A serine on a helix of the Micromonospora flavin reductase offers a small polar hydroxyl among mostly nonpolar neighbours. That helical face, together with loops near the target's N-terminus, forms the site for a nanobody. All structures and binding effects described here are computed estimates, which only experiment could confirm.

The target's sequence: MNGGTRPHPASPDDHLPVTADWICSTCGADWPCATKQSRLLEEYGHDRAALGVYLASCLAAASAELRRVPVDVLQQRFTGWLPRQRRPF

The starting nanobody: QVQLQESGGGLVQAGSSLRLACAATGSTSSLASIGWYRQAPGKQRGMVAIILIGGETLYADSVKGRFTISRDNAKNTVYLQMNSLKPEDTATYYCHAESLDSSGGILNIYEYWGQGTQVTVSS

Structure prediction before any mutation:
Amino acid sequence: MNGGTRPHPASPDDHLPVTADWICSTCGADWPCATKQSRLLEEYGHDRAALGVYLASCLAAASAELRRVPVDVLQQRFTGWLPRQRRPF
Amino acid sequence: QVQLQESGGGLVQAGSSLRLACAATGSTSSLASIGWYRQAPGKQRGMVAIILIGGETLYADSVKGRFTISRDNAKNTVYLQMNSLKPEDTATYYCHAESLDSSGGILNIYEYWGQGTQVTVSS
């Protein structure tokens, strides 16, 4: 069947983005908040390519909603906190 | 829900080409990304090629210039054209997708995997 899949079980307090403002549902900071960043790094471990794909999907959604924010600002917000190594993607 | 079904794998000689297909069914209008990962025995699963909803593509360095991902929206199918195949490309290739759901005012992203198709490249 789906060997690695998880249709996501949403939790209201799981530091998810509130649409269309893209603030964290739990702490109110700009998403991804510091807590979510730490959880993503821990959850994905060394699989930074997969984390990069996840964040690119979020960035695409955020860009459609935060139309007045320059794209380079959004790119920095969504991916600029990733630890530098060769290329998570 | 999204279901992914791969096809097109097989056994080929080095230097040959193969074309993988991934048919997506279900709630496909909300896909944010779709593409391919691969896993060889004893190795971790790694990204190969992804196409984002806006048409941008991402490739692993090891396949750039040899593999091309494309989408046929009319058939809800994503293809991986694999040229100049090498023995190190031998792996199970998995289709992977992410979908968006913003019901209730909170964005969720769901991940889906196919069952895999085997590609074996002999020298």
């Amino acid at each position: 069947m789906n060997g690695g899949t998880r249709p996501h079980p949403a939790s209201p307090d799981d530091h998810l983005p509130v649409t269309a403002d893209w603030i964290c549902s739990t702490c109110g900071a700009d998403w991804p908040c510091a807590t979510k960043q730490s959880r993503l790094l821990e959850e994905y471990g060394h699989d930074r390519a997969a984390l990069g794909v996840y964040l690119a999907s979020c960035l695409a959604a955020a860009s459609a909603e935060l139309r007045r924010v320059p794209v380079d600002v959004l790119q920095q917000r969504f991916t600029g906190w990733l630890p530098r190594q060769r290329r998570p993607f | 829900q999204v279901q992914l079904q791969e096809s097109g794998g097989g056994l080929v000689q080095a230097g040959s080409s193969l074309r993988l297909a991934c048919a997506a069914t279900g709630s496909t209008s909300s896909l944010a990304s779709i593409g391919w990962y691969r896993q060889a025995p004893g190795k971790q699963r790694g990204m190969v090629a992804i196409i984002l909803i806006g048409g941008e593509t991402l490739y692993a360095d090891s396949v750039k210039g040899r593999f091309t991902i494309s989408r046929d929206n009319a058939k809800n199918t994503v293809y991986l054209q694999m040229n100049s195949l090498k023995p190190e490309d031998t792996a199970t290739y998995y289709c992977h997708a992410e979908s968006l759901d913003s019901s209730g005012g909170i964005l969720n992203i769901y991940e889906y995997w196919g069952q895999g198709t085997q590609v074996t490249v002999s020298s």

Numbering runs sequentially along each chain, following no antibody scheme. The serine, target Ser57, hydrogen bonds to the binder's Glu98 and touches its Ala32. The binder's CDR2 rests on the same helix, while CDR3 reaches across to the target's loops. Each variant is made from and compared with the baseline, the best design so far.

Variant Tyr110Gly/Glu111Phe behaves in the prediction as a compromised binder. In the baseline's CDR3, Tyr110 lies against target Pro7, and Glu111 grazes target Thr5, Arg6 and Pro7. The variant has no reliable placement. Glycine removes a ring and loosens the backbone, a plausible cost, although the new phenylalanine may also contribute.

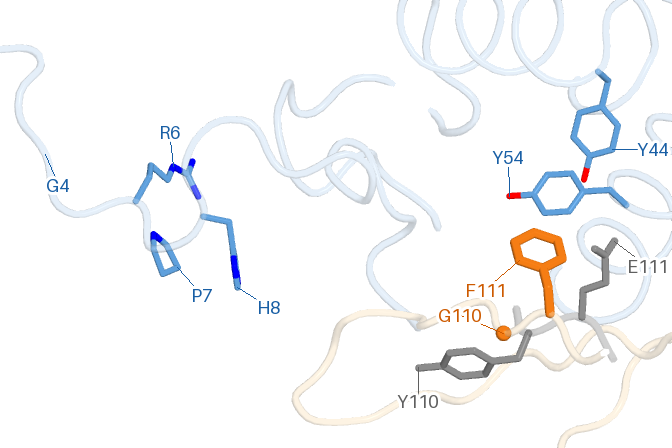
Tyr110Gly and Glu111Phe near target Arg6, Pro7 and His8, with old side chains gray, new ones orange and target residues blue. Here and below, any dashes link polar atoms that lie close in one sampled model; the text goes by what most predictions agree on, which may be fewer bonds.

It seems from the computation that the Ile50Asp/Gly105Thr/Ile109Leu variant binds far less strongly than the baseline. Binder Ile50, in CDR2, covers target Val53; in CDR3, Gly105 pairs its backbone with target Thr19, and Ile109 meets target Tyr54 and Cys58. No dependable complex emerges after the edits. A carboxylate beside valine would be costly to bury, but its effect cannot be separated from the others.

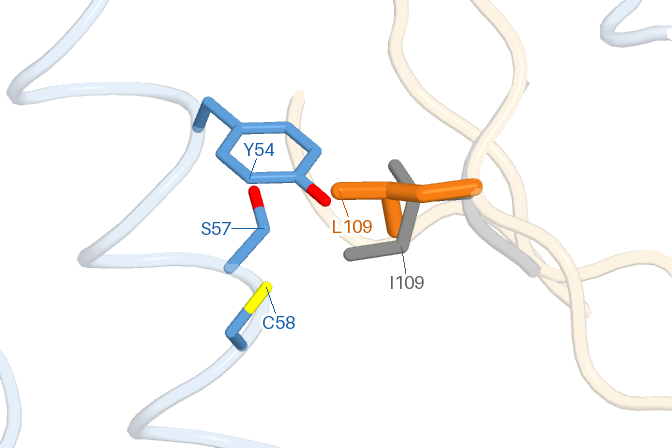
Ile109Leu, laid onto the baseline's pose, beside target Tyr54, Ser57 and Cys58.

All told, the Ser33Asp/Leu58Tyr variant is expected to bind much more weakly. Binder Ser33, in CDR1, sits just within reach of target Val53 and Ser57, and Leu58, in CDR2, leans on target Phe89. The new contacts are uncertain. Either a charge close to the helix or a larger ring in CDR2 could be responsible.

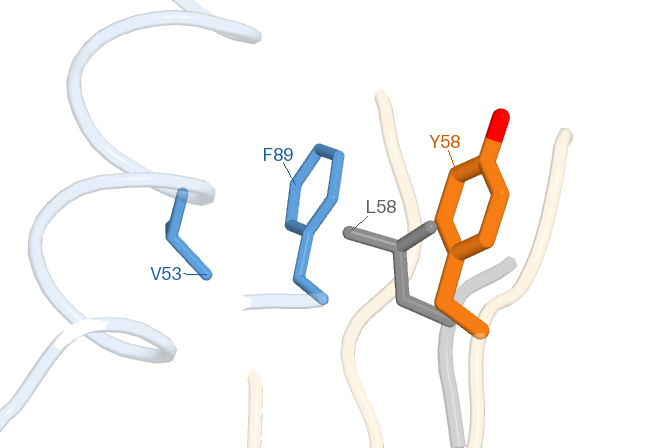
Leu58Tyr, laid onto the baseline's pose, with target Val53 and Phe89.

According to the prediction, the Ile50Val/Ile53Leu/Glu98Gln variant binds about as well as the baseline, which stays in place. Each replacement keeps its predecessor's role: Val50 covers target Val53, Leu53 in CDR2 brushes target Ala60, and Gln98 in CDR3 hydrogen bonds to target Ser57. That bond apparently needs no charge. Framework Met47 gains contact with target Ala49, while binder Leu107 parts from target Thr19.

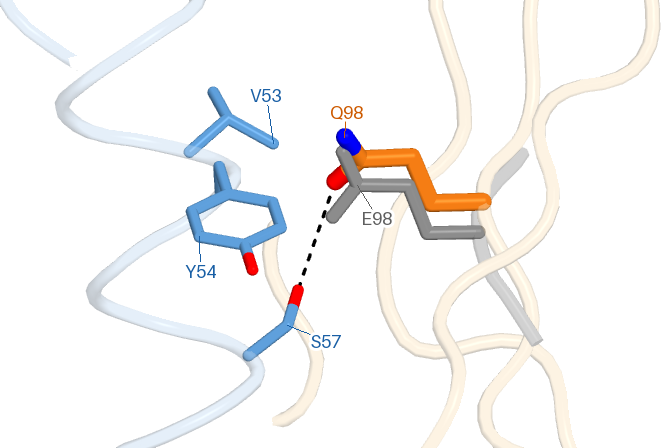
Glu98Gln beside target Val53, Tyr54 and Ser57.

Variant Ala32Leu/Ile106Val behaves as a greatly improved binder in the model and becomes the baseline. In CDR1, Leu32 keeps alanine's contact with target Ser57 and extends to Ala61. In CDR3, Val106 still rests on target Leu16. Binder Met47 gains target Ala49, and binder Gly105 loses a hydrogen bond to target Thr19 while keeping their backbone pairing. Leucine's wider cover of the helix is a likely explanation, though neither edit is tested alone.

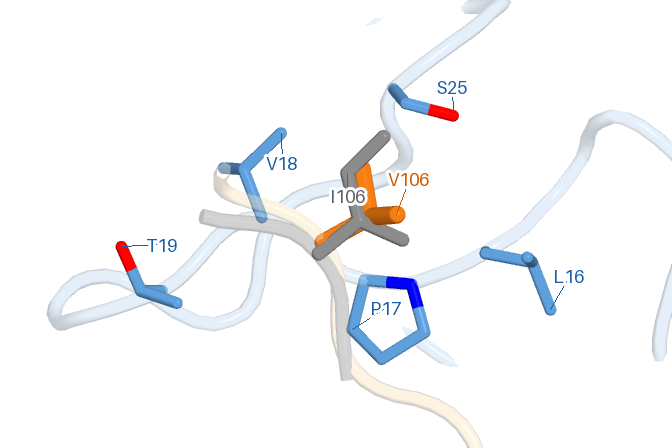
Ile106Val among target Leu16, Pro17, Val18 and Thr19.

The Tyr59Gly/Ser102Thr/Asn108Phe variant seems, as modelled, to bind less strongly than the baseline. In CDR3, Thr102 and Phe108 turn glancing contacts into packing against target Thr19 and Pro7, respectively, and hydrogen bonds to target His46 and Thr19 return. These gains do not explain the result. Binder position 59, in CDR2, has no lasting target contact before or after, so any cost of glycine there may lie within the nanobody's fold.

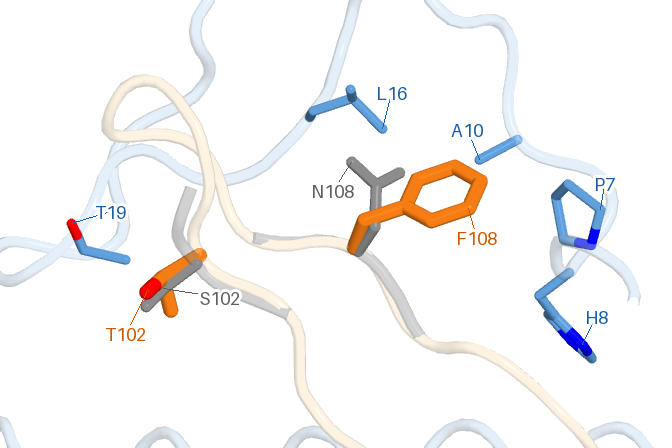
Asn108Phe and Ser102Thr near target Pro7, Leu16 and Thr19.

Taken together, Thr57Leu and Ile109Leu give much weaker predicted binding. Binder Ile109 sits against target Tyr54 and Cys58 and, in this baseline, shares a backbone hydrogen bond with target His8. Binder Thr57, in CDR2, makes no persistent contact. The variant cannot be placed with confidence, and the old contacts do not reveal whether one edit or the combination is at fault.

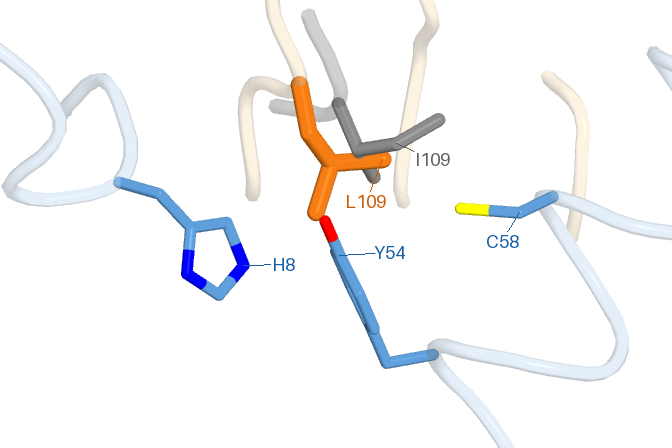
Ile109Leu with target His8, Tyr54 and Cys58.

The prediction has the Leu58Glu/Leu107Asp/Tyr112Asn variant binding far worse than the baseline. In CDR3, Leu107 bonds to the backbone of target Pro17 and nestles among Pro17, Thr19 and Trp22. Binder Tyr112 covers target Thr5, and binder Leu58 skims the helix. The variant finds no convincing fit, perhaps because charged and polar groups shed water poorly against these surfaces, especially aspartate beside tryptophan.

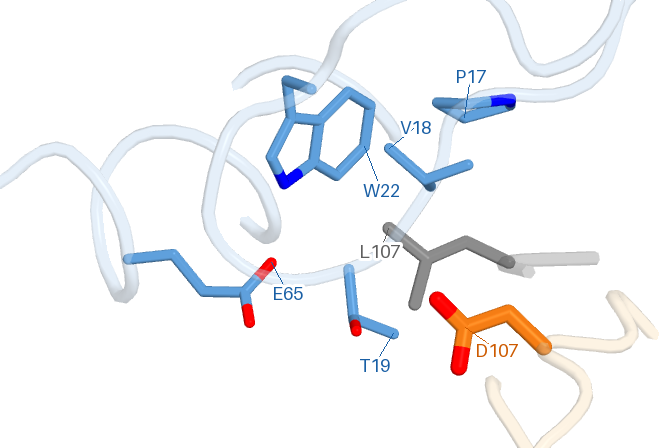
Leu107Asp, laid onto the baseline's pose, near target Pro17, Thr19 and Trp22.

Variant His96Arg/Leu100Gly/Ile109Phe is modelled as a severely compromised binder. Before these CDR3 edits, His96 grazes target Val53, Leu100 covers target Ala61, and Ile109 holds target Tyr54 and Cys58. None of the replacements keeps a stable contact. The nanobody shifts, also losing the contacts of its Leu32 and Ser33 with target Ser57. Added bulk at 96 and 109, with a gap at 100, may spoil the fit to the helix.

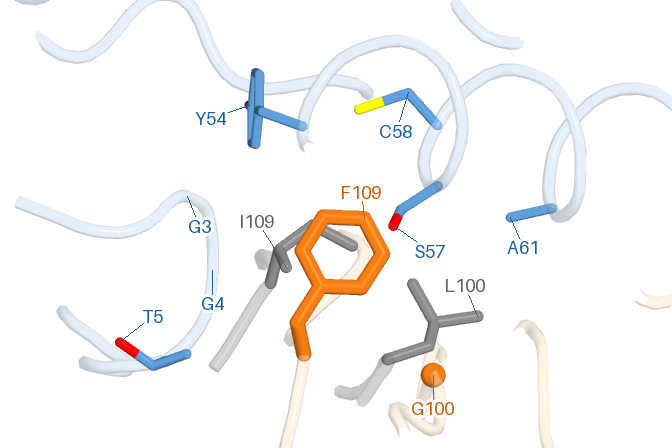
Ile109Phe and Leu100Gly with target Tyr54, Ser57, Cys58 and Ala61.

It appears from the model that the Leu32Ser/Val106Trp/Ile109Phe variant binds far less strongly than the baseline. No trustworthy arrangement is found. Serine is probably too short to span target Ser57 and Ala61 as binder Leu32 does, while large rings replace the aliphatic groups facing target Leu16, Tyr54 and Cys58. Phenylalanine at 109 again accompanies a large loss, though again with other edits.

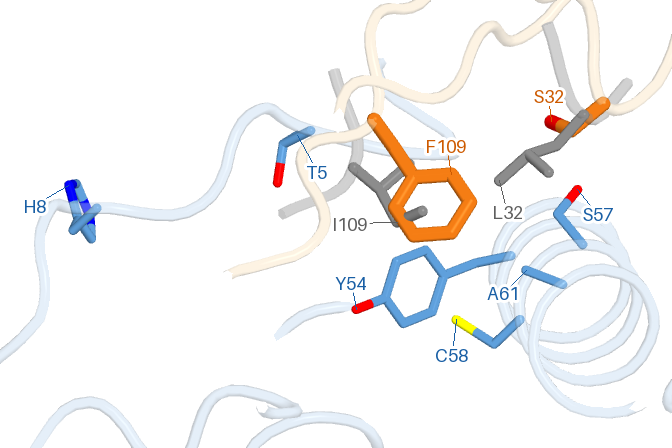
Ile109Phe and Leu32Ser near target Tyr54, Ser57, Cys58 and Ala61.

All told, the Glu56Phe/Glu98Phe/Ile109Leu variant is predicted to bind much more strongly, and it becomes the baseline. Binder Phe98 gives up the hydrogen bond to target Ser57 and instead lies across Val53, Tyr54 and Ser57. Binder Leu109 keeps target Tyr54 and Cys58 but loses the backbone bond to His8, and Phe56, in CDR2, stays as unengaged as the glutamate it replaces. Burying nonpolar surface at 98 plausibly outweighs the lost bonds, although no edit is isolated. Leucine at 109, present in two earlier losses, is evidently acceptable in this setting.

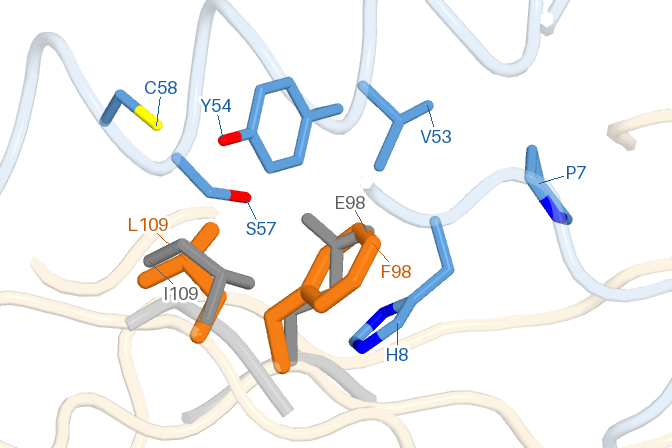
Glu98Phe and Ile109Leu against target Val53, Tyr54, Ser57 and Cys58.

According to the prediction, the Ile53Leu/Phe98Gly/Ser102Lys variant binds far worse than the baseline. Glycine strips away the ring covering target Val53, Tyr54 and Ser57, and the complex becomes ill defined. Binder Ser102 has no firm target contact, and Ile53Leu has already appeared in a neutral variant, so the missing ring is the likeliest cause.

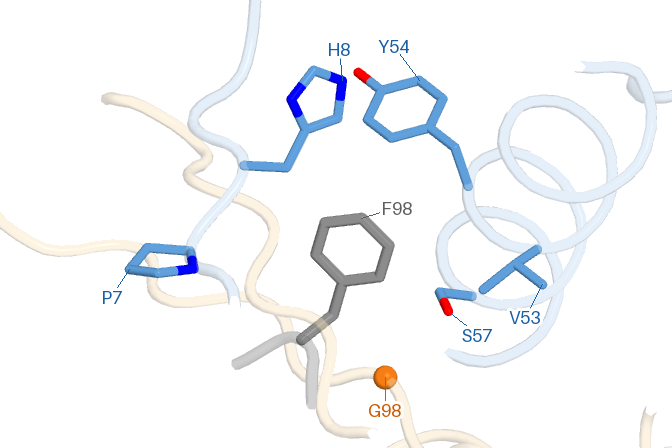
Phe98Gly beside target Val53, Tyr54 and Ser57.

Variant Ile50Thr/Gly105Ala/Leu107Val behaves in the computation as roughly equivalent to the baseline and is not carried forward. Binder Thr50 still covers target Val53, Ala105 keeps the backbone bond to target Thr19, and Val107 keeps both the bond to target Pro17 and the packing around Trp22. Framework Gln44 and Met47 add contacts without evident benefit. These modest changes may be tolerated because they preserve the packing and the backbone pairing.

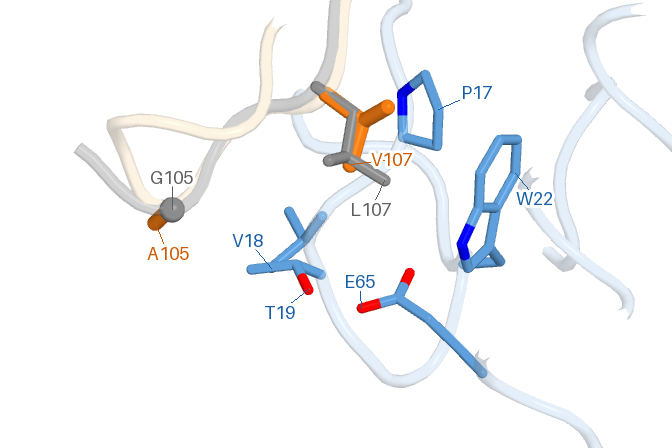
Leu107Val and Gly105Ala along target Pro17, Val18, Thr19 and Trp22.

It seems that the Ser33Leu/Leu100Ile/Glu111Trp variant binds far less strongly than the baseline in the model. Binder Ser33 hydrogen bonds to target Ser57, Leu100 rests on target Ala61, and Glu111 skirts target Arg6, Pro7 and His8. Where the variant would sit is unclear. Losing the hydroxyl at 33, moving the branch at 100 or adding bulk at 111 could each disturb the fit.

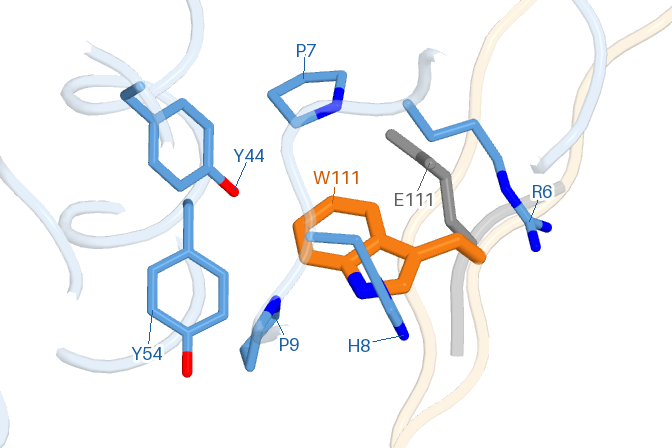
Glu111Trp, laid onto the baseline's pose, near target Arg6, Pro7, His8 and Tyr54.

Overall, the Leu32Ile/Leu107Pro/Tyr110Thr variant is computed to bind much more weakly. Proline lacks an amide hydrogen and constrains the chain, so it may break the backbone pairing of binder residue 107 with target Pro17. Isoleucine also reshapes the side chain facing target Ser57 and Ala61, whereas binder Tyr110 has only a faint contact with target His8 to lose. Without a reliable structure, the blame remains uncertain.

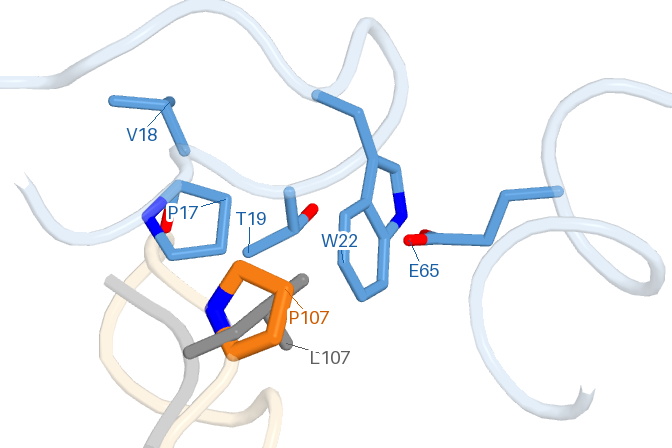
Leu107Pro, laid onto the baseline's pose, by target Pro17, Thr19 and Trp22.

By the prediction, the Asn108Asp/Glu111Gln variant binds much as the baseline does, and the baseline is kept. Binder Asp108 retains contact with target Leu16 and adds a salt bridge to Arg6. Binder Gln111 gains a backbone bond to target Thr5, and binder Tyr110 settles against target Arg6. The new contacts bring no clear gain, possibly because water competes for polar groups along this loop.

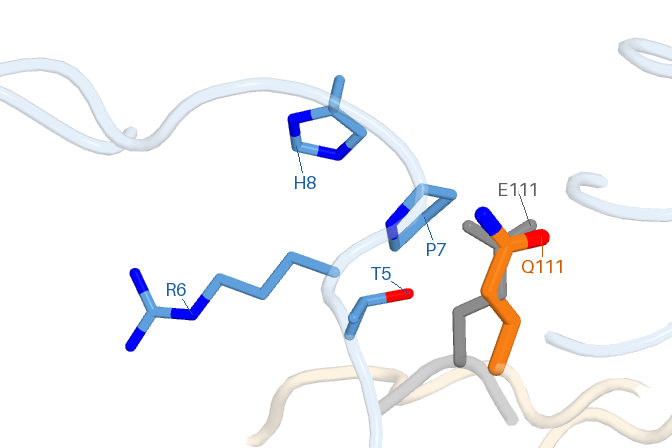
Glu111Gln with target Thr5, Arg6, Pro7 and His8.

Variant Leu52Val/Val106Leu/Leu109Arg behaves as a badly compromised binder in the prediction. Binder Arg109 leaves target Cys58, hydrogen bonding to His8 and Tyr44 and forming a salt bridge with Glu43. The nanobody shifts: its residue 52 moves from target Ala56 to Ser57, and its Leu106 adds target Val18 and Ser25. Meanwhile binder Leu32 loses target Ala61, and binder Phe98 loses target Ser57. The new polar bonds seem a poor exchange for close packing on the helix.

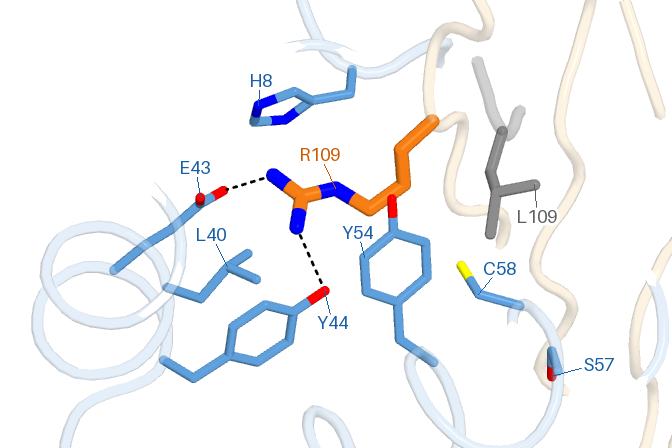
Leu109Arg among target His8, Glu43, Tyr44, Tyr54 and Cys58.

It seems from the computation that the Phe98Tyr/Asp101Arg/Asn108Ser variant binds more strongly than the baseline, which it replaces. Binder Tyr98 covers target Val53, Tyr54 and Ser57 just as phenylalanine does. Position 101, in CDR3, has no settled contact with either charge, and binder Ser108 touches target Leu16 more lightly than asparagine. The contacts do not account for the gain, and no single edit can claim it.

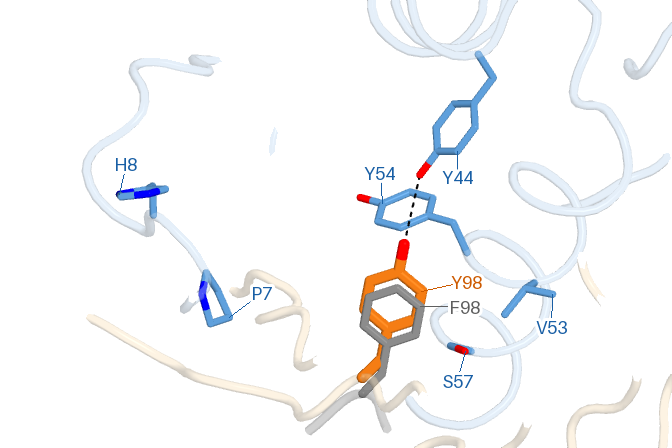
Phe98Tyr beside target Tyr44, Val53, Tyr54 and Ser57.

This design is the best overall, with a confidently modelled interface and far better predicted binding than the start. It carries Ala32Leu, Glu56Phe, Glu98Tyr, Asp101Arg, Ile106Val, Asn108Ser and Ile109Leu.

Its sequence: QVQLQESGGGLVQAGSSLRLACAATGSTSSLLSIGWYRQAPGKQRGMVAIILIGGFTLYADSVKGRFTISRDNAKNTVYLQMNSLKPEDTATYYCHAYSLRSSGGVLSLYEYWGQGTQVTVSS

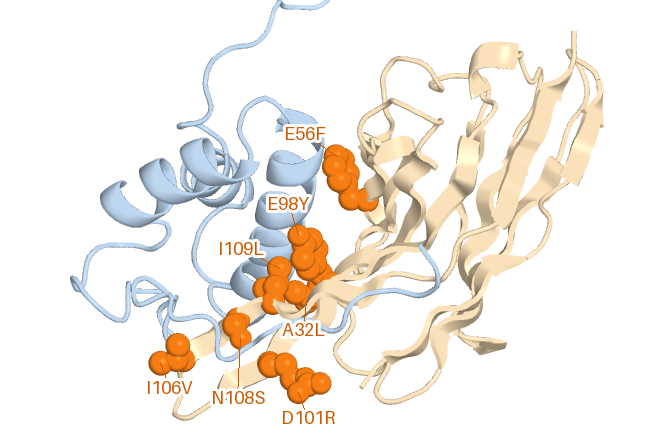
The whole final complex, with the target pale blue, the binder pale orange and side chains that differ from the start as orange spheres.

The predictions favor a binder that surrounds target Ser57 with close nonpolar packing. On the binder, that means phenylalanine or tyrosine at 98 over target Val53 and Tyr54, leucines at 32 and 100 reaching target Ala61, and leucine or isoleucine at 109, depending on the accompanying edits, against target Tyr54 and Cys58. A small serine at binder position 33 supplies the hydrogen bond to target Ser57. Binder Met47, Ile50, Leu52 and Leu58 extend the cover along the helix, with valine or threonine also tolerated at 50.

At the target's loops, the predictions favor backbone pairing from binder positions 105 and 107, with glycine or alanine at the first and leucine or valine at the second. Binder Val106 on target Leu16 and binder Tyr110 on target Pro7 complete the interface.

The things to avoid are inferred from combined edits: acidic residues at binder positions 33, 50 and 107, proline at 107, glycine at 98, 100 or 110, added bulk at 33, aromatic rings at 111, and phenylalanine or arginine at 109. Extra hydrogen bonds and salt bridges at the rim bring no clear predicted benefit, and the favored designs keep both the helix packing and the backbone pairing with target Pro17 and Thr19 intact.